# Fitting a minibinder to the UPF0102 protein CEE37_08150

The surface to be covered on this bacterial protein takes in one face of a helix, the edge of a neighboring strand and an acidic C-terminal tail containing two tryptophans. A 65-residue minibinder lays two helices across it. Every structure here is a computer model, and every binding outcome is a prediction rather than a measurement.

Target sequence: MNPSTRDIGNEAEGQAAQYLQNKGYRIIVRNYRIRFAEIDIIAQKDDVLVFCEVKSSRFSGESHPEIRVGHKKQIKIAKCAQSFLVENRPSFDSCRFDIISVKLVRGETVVEHFENAFWPPDGWDD

Starting binder: MVTERELRAAFQQYLMAKAQAEAVRNSEDAGSPDVRALLRQLEANEKRLKEEYRRVYRRYEAERR

This is the structural model for those sequences.
Amino acid sequence: MNPSTRDIGNEAEGQAAQYLQNKGYRIIVRNYRIRFAEIDIIAQKDDVLVFCEVKSSRFSGESHPEIRVGHKKQIKIAKCAQSFLVENRPSFDSCRFDIISVKLVRGETVVEHFENAFWPPDGWDD
Amino acid sequence: MVTERELRAAFQQYLMAKAQAEAVRNSEDAGSPDVRALLRQLEANEKRLKEEYRRVYRRYEAERR
């Protein structure tokens, strides 16, 4: 079977998880799902709970991948984060939503971490 | 002007209050009088923080138009 878009995304997610671990984050869970939403990585460092979206780009030489998360996806991620908090009752002092960009540049994997990348809009829980 | 830090704090407070109320609402003891009284307090707090987050978010957005 030929590699799929899912296989490519799974590789990038693994690279993001390894990046976070190397930076001292504890990976709590990957691919946490509810019916209509998923969070790619949930991690924690220093009592900060982090909900991560992983973005990948395969375009060598492209200067400008989109790293924003649209409103609909922000809402889905927020609902998924709420479900995680209810179900798992983690201990934490604060939380945030990050984006991790994984790019291939001249044959090298480049990881960029954008802390506090978005906040769910008002009405996210309606 | 609303800062990103203020927006984060408002969201965090609301999300935590919402999760706390939901956890109690789903508890085995949810029908007892003491738990119902606690839940009313938690739901009032959740509502207040939802309104605060909504106000902060809309202000943050408006200031960056």
């Amino acid at each position: 079977m030929n590699p799929s878009t899912r296989d490519i995304g799974n590789e990038a997610e693994g690279q993001a998880a390894q990046y976070l671990q190397n930076k001292g984050y504890r990976i709590i869970v990957r691919n946490y799902r509810i019916r209509f939403a998923e969070i790619d990585i949930i991690a924690q460092k220093d009592d900060v709970l982090v909900f991560c979206e992983v973005k990948s780009s395969r375009f060598s030489g492209e200067s400008h991948p989109e790293i924003r998360v649209g409103h609909k996806k922000q809402i889905k991620i927020a609902k998924c984060a709420q479900s995680f908090l209810v179900e798992n009752r983690p201990s934490f002092d604060s939380c945030r939503f990050d984006i991790i960009s994984v790019k291939l540049v001249r044959g090298e994997t480049v990881v960029e971490h954008f802390e506090n990348a978005f906040w769910p809009p008002d009405g996210w829980d309606d | 002007m609303v800062t990103e830090r203020e927006l984060r704090a408002a969201f965090q407070q609301y999300l935590m209050a919402k999760a706390q109320a939901e956890a109690v609402r789903n508890s085995e003891d949810a029908g007892s009088p003491d738990v119902r009284a606690l839940l009313r307090q938690l739901e009032a707090n959740e509502k207040r923080l939802k309104e605060e987050y909504r106000r902060v978010y809309r202000r943050y957005e408006a200031e960056r138009r």

Each variant is made from, and compared with, the working design, meaning the best so far. Substitutions are always in the binder.

## Around the target's W119

Is R8Q deleterious to binding? No, it is predicted to be neutral. On the binder's first helix, R8 rests against the target's W119. Glutamine keeps that contact and adds a hydrogen bond to the target's N116, while binder Q12 loses touch with target C95. The positive charge appears dispensable, but with nothing gained overall, R8 stays.

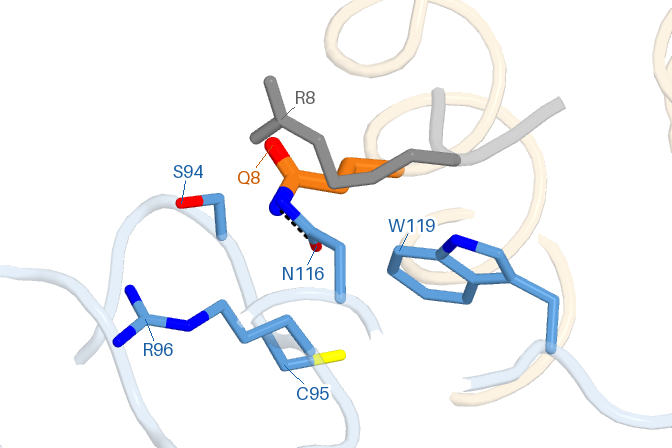
R8Q is shown near target N116 and W119, with the old side chain in gray, the new one in orange and target residues in blue. Throughout, dashed lines are the polar contacts of just the one model drawn; the text follows the consensus of the predictions, so the two can differ.

Does F11N/Y57W compromise binding? Yes, severely in the prediction, and no reliable pose emerges. Binder F11 normally nestles among the target's C95, F97, W119, P120 and W124, while Y57, on the second helix, lies against target P121 and D122. A small, polar asparagine probably fills that hydrophobic pocket poorly, though the bulkier tryptophan may share the blame.

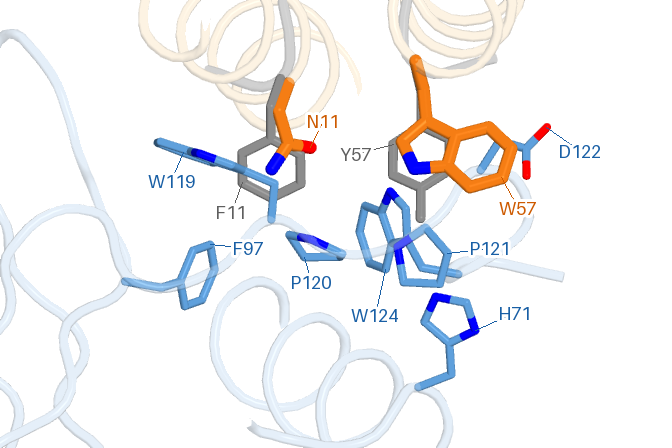
F11N/Y57W is laid onto the earlier design's pose, beside target F97, W119, P121 and W124.

Would R8F/Y53L be worth keeping? No, predicted binding falls sharply, and the binder cannot be placed with confidence. Phenylalanine puts a rigid ring where R8 met target W119. On the second helix, leucine cannot supply the hydrogen bond from Y53 to the backbone of target P120. Either change could be responsible.

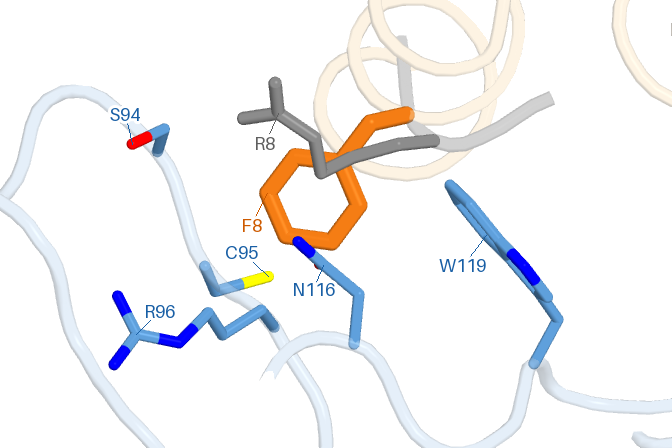
R8F is shown with target S94, C95, R96, N116 and W119.

## The target's helix and acidic tail

Is A19E/R54K harmful to binding? Yes, it is predicted to be very harmful, leaving the pose uncertain. Binder A19 sits against L85 on the target's helix, and binder R54 against D122 in the tail. Lysine preserves the charge at 54, so the likelier culprit is a glutamate pushed against a hydrophobic leucine, although neither is tested alone.

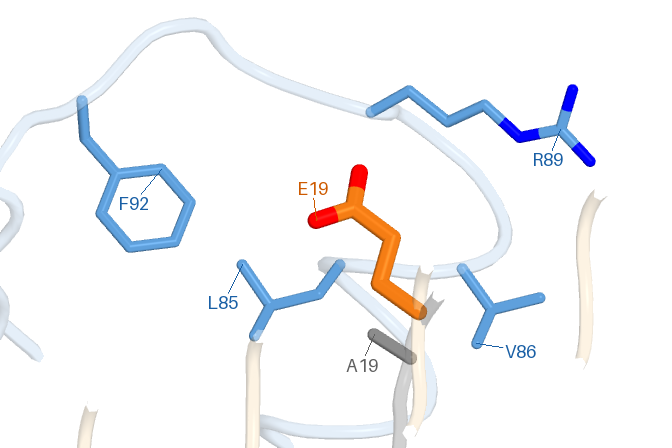
A19E is shown with target L85, V86, R89 and F92.

Is binding compromised by K18E/R54Q? Yes, it is expected to weaken, and the model finds no dependable pose. Binder K18 lies along target Q82 and W124 and forms a salt bridge with D125. Reversing its charge while removing that of R54 plausibly sets the binder at odds with the acidic tail.

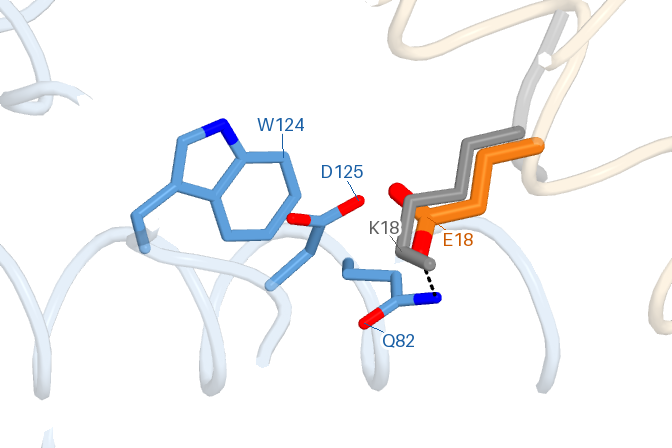
K18E is shown with target Q82, W124 and D125.

If R8I were adopted, would it be worth keeping? Not especially; predicted binding barely changes. Isoleucine still touches target W119 and also reaches N116, and binder Y60 now meets W119. Meanwhile, binder Q12 lets go of target D93 and S94. These shifts may offset each other, and R8 remains.

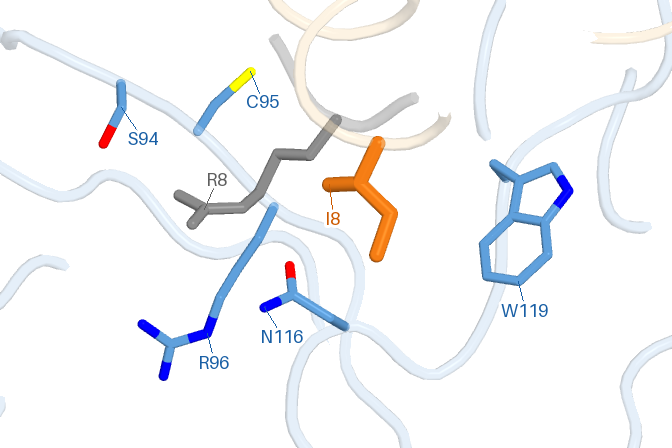
R8I is shown near target S94, N116 and W119.

Is L15A/R54Y deleterious? No, it is modeled as neutral. Alanine gives up the packing of binder L15 against target Q82, L85 and W124, leaving a backbone hydrogen bond to Q82. Tyrosine at 54 extends beyond target D122 to G123 and W124, hydrogen bonding to the tryptophan's backbone. A gain on one helix may mask a loss on the other, and the pair is not adopted.

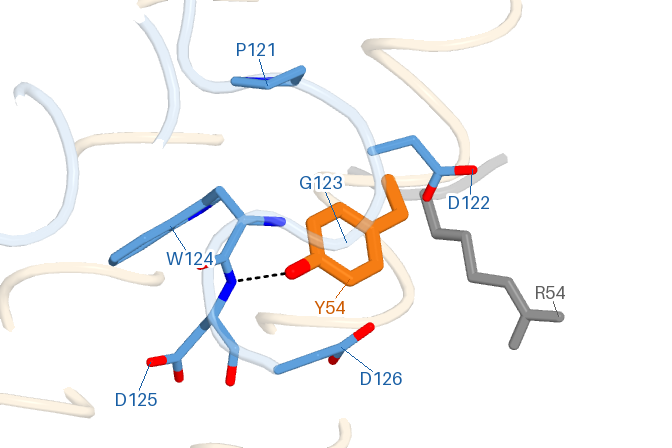
R54Y is shown along the target's tail from P121 to D126.

## The target's strand and the residues flanking it

Does Q12T compromise binding? It doesn't; it greatly strengthens predicted binding. Binder Q12 touches target S94 and C95 and hydrogen bonds to the backbone of D93, in the adjoining loop. Threonine stays against S94 but bonds to the backbone of C95, in the strand itself, and binder E4 gains contact with target N116. A short side chain with a hydroxyl probably lets the helix seat more snugly on the strand edge. This variant becomes the working design.

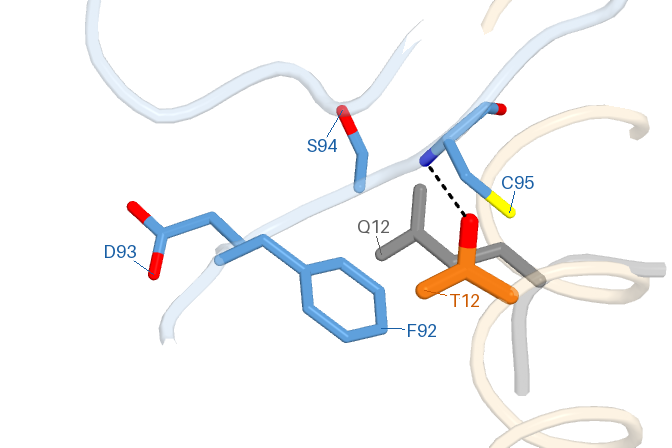
Q12T is shown with target F92, D93, S94 and C95.

Would R8D/M16F be worth adopting? No, computed binding declines. In the working design, R8 spans target S94, C95 and W119, despite the like charge of nearby R96. Aspartate hydrogen bonds to target N116 and W119 but no longer reaches the strand, and binder F11 loses contact with W119. Phenylalanine at 16 touches target F92, as methionine did. The lost packing may outweigh the new bonds, but the two effects cannot be separated.

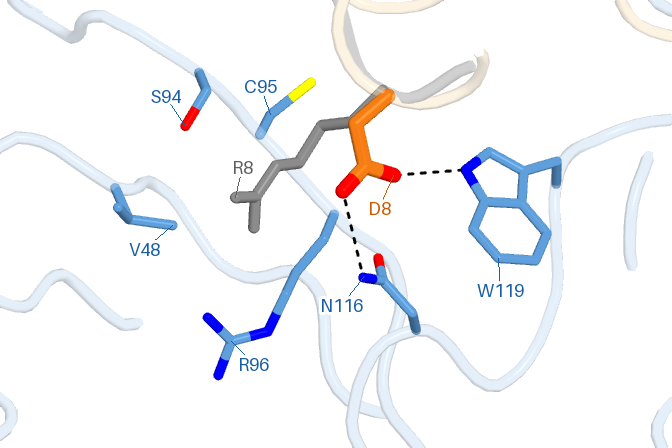
R8D is shown near target S94, C95, R96, N116 and W119.

Is Y53M/Y57W detrimental? Yes, the predicted loss is large, with no trustworthy pose. Methionine cannot reproduce the bond from binder Y53 to the backbone of target P120. Tryptophan must also fit where binder Y57 lies against target W119, P121 and D122. Both changes could disturb the second helix's hold on the tail.

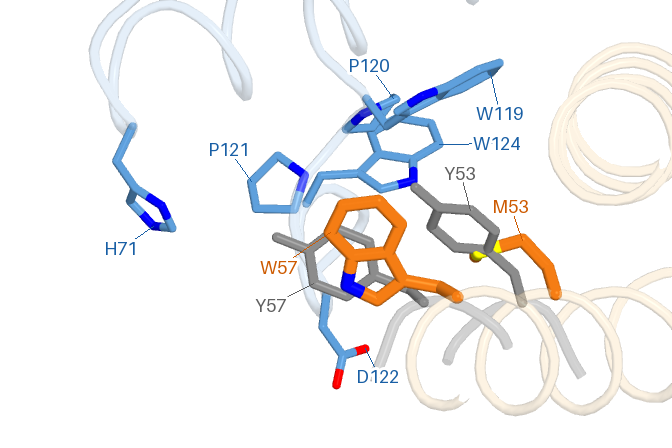
Y53M/Y57W is shown near target W119, P120, P121, D122 and W124.

Does E4F impair binding? Yes, according to the prediction. Near the start of the first helix, E4 both touches and hydrogen bonds to the target's N116. Phenylalanine keeps the contact but cannot make the bond, which suggests that this edge prefers a polar partner.

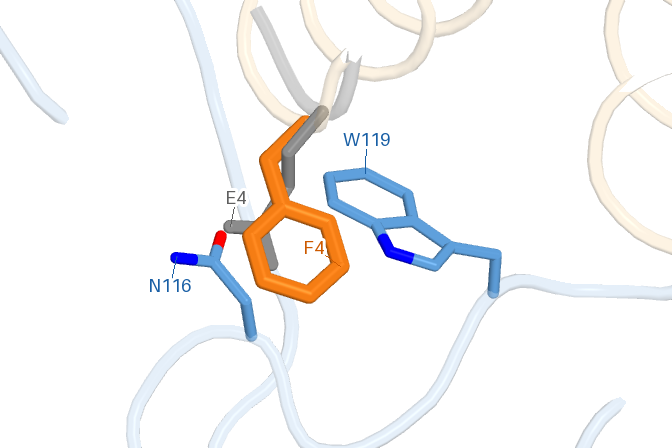
E4F is shown with target N116 and W119.

## The rim of the interface

If A23I/R54N were adopted, would it be worth keeping? Yes, predicted binding improves with it. Binder A23 only grazes target V86 and R89, whereas the larger isoleucine rests against both. Asparagine at 54 keeps contact with target D122 and adds a hydrogen bond to the backbone of G123. Either the filled gap or the new bond could explain the gain, and both substitutions enter the working design.

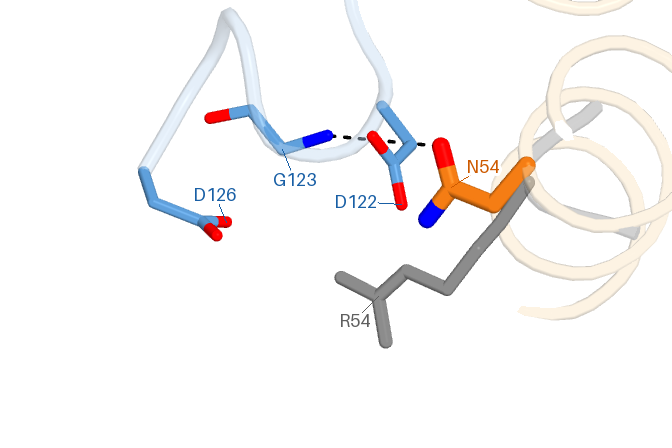
R54N is shown with target D122, G123 and D126.

Is V2M/M16K deleterious? No, it is expected to be neutral. Binder position 2, in the N-terminal loop, makes no lasting contact with the target as either residue. At 16, lysine's long chain lies against target F92 much as methionine's did, and adds a hydrogen bond to its backbone. Both positions seem tolerant, and the working design is unchanged.

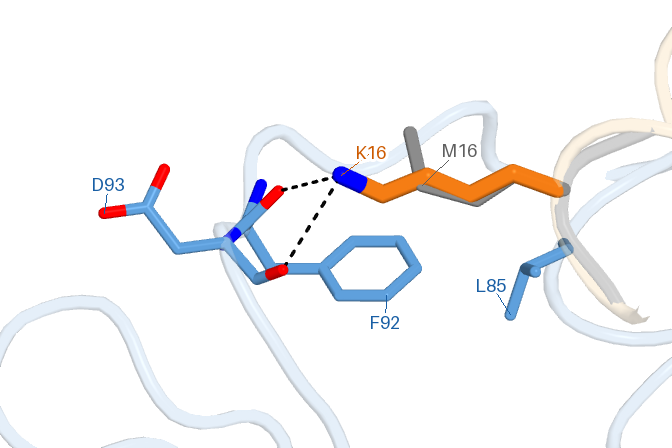
M16K is shown with target L85, F92 and D93.

## Beside the target's tryptophans

Does L7F/Y57F compromise binding? Yes, heavily in the model. Binder position 7 touches target W119 as either residue. Phenylalanine at 57 keeps target P121 and D122 but loses W119 and P120. Binder A19 also parts from target L85, and N54 loses its bond to target G123. Such scattered losses suggest a shifted binder, caused by the extra bulk at 7, the missing hydroxyl at 57, or both.

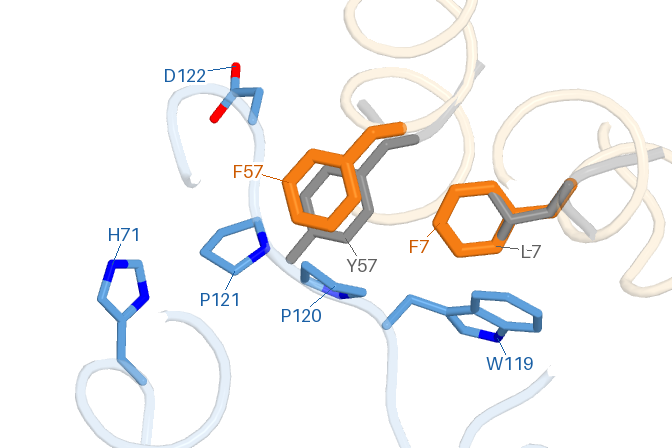
L7F/Y57F is shown near target W119, P120, P121 and D122.

Would Y53V be worth keeping? No, predicted binding declines with it. Valine loses the hydrogen bond to the backbone of target P120 and makes no steady contact in its place. Binder E4, F11 and L15 also lose contact with target N116, C95 and Q82, respectively. The tyrosine therefore seems to steady the first helix too, consistent with the earlier losses involving leucine and methionine here.

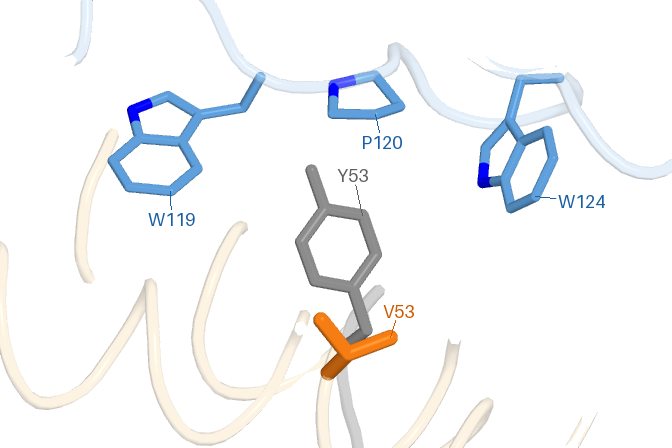
Y53V is shown with target W119, P120 and W124.

Is L15H damaging to binding? Yes, the computed loss is large. Histidine retains leucine's contacts with target Q82, L85 and W124 and even hydrogen bonds to Q82. However, binder A19 leaves target L85, and binder Y57 and R58 lose their packing against target D122. Since alanine was tolerated here alongside R54Y, the trouble is probably a rigid, polar ring wedged into a largely hydrophobic spot.

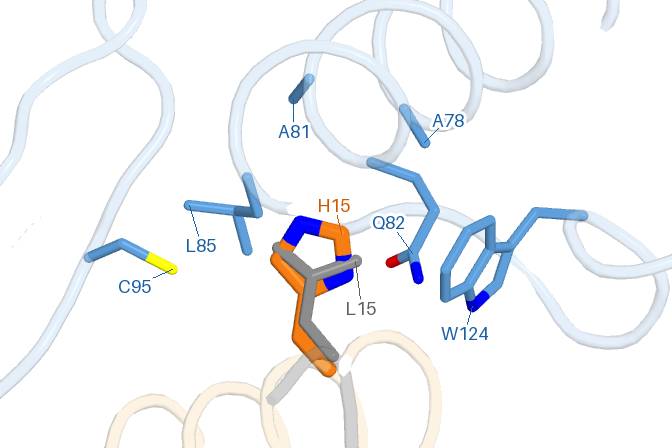
L15H is shown near target Q82, L85, C95 and W124.

Does T12I/K18N weaken binding? Yes, it is predicted to weaken it greatly. Isoleucine at 12 still touches target S94 but has no hydroxyl for the backbone of C95, and binder R8 withdraws from the strand. Asparagine at 18 hydrogen bonds to target Q82 and touches W124, but forfeits the salt bridge to D125. Either lost polar anchor could account for the drop.

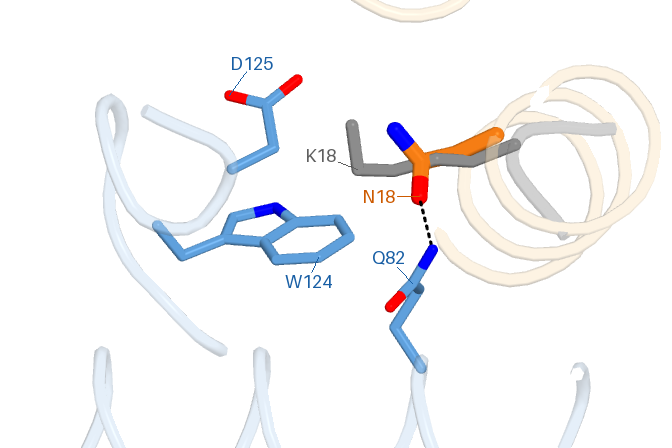
K18N is shown with target Q82, W124 and D125.

If L7I/Y14H were adopted, would it be worth keeping? Yes, modeled binding improves. Isoleucine at 7 stays against target W119. Histidine at 14 rests on target W124 as tyrosine did, but hydrogen bonds to that residue in place of D125. Binder E4 gains a hydrogen bond to target W119, and binder Y60 comes into contact with it. The fit around both tryptophans may be closer, though neither substitution can be credited alone. Both are kept.

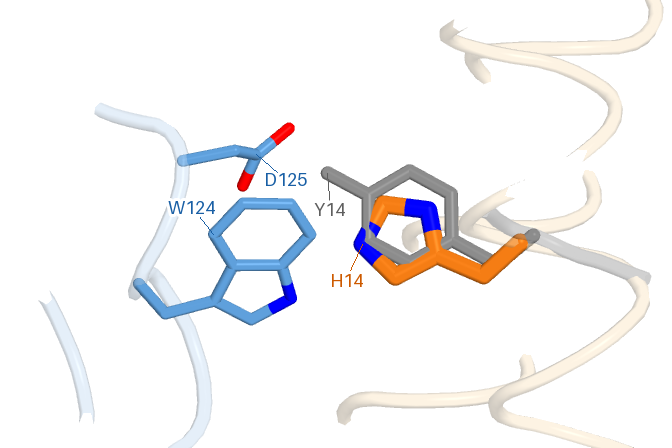
Y14H is shown with target W124 and D125.

## What this surface wants

The best design carries L7I/Q12T/Y14H/A23I/R54N. It has a confidently modeled interface and is predicted to bind far better than the starting binder.

Final binder: MVTEREIRAAFTQHLMAKAQAEIVRNSEDAGSPDVRALLRQLEANEKRLKEEYNRVYRRYEAERR

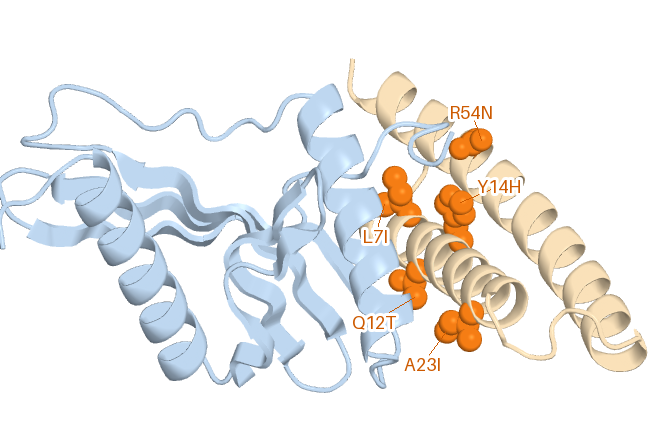
The final complex is shown with the target in pale blue, the binder in pale orange and side chains that differ from the start as orange spheres.

The predictions favor a hydrophobic center on the binder's first helix: aromatic F11 in the pocket lined by target F97, W119 and W124, with aliphatic I7, L15 and I23 and a small A19 along the same face. They also favor polar side chains that reach the target's backbone, namely T12 to C95, Y53 to P120 and N54 to G123. Single substitutions give the clearest support to T12, Y53, L15 and to E4, which lies beside target N116.

Along the target's tail, the models favor keeping binder H14 against W124, Y57 against the prolines, and positive K18, K50 and R58 facing the aspartates. The evidence here is weaker, as 14, 18 and 57 change only in pairs and 50 and 58 are never varied. Binder positions 2, 8 and 16 allow some freedom.

The predictions argue against histidine at 15, phenylalanine at 4 and removing the tyrosine at 53. More tentatively, they discourage a small polar residue at 11, acidic residues at 8, 18 or 19, and other aromatic rings at 57. An added hydrogen bond is not expected to help if it costs the packing around it.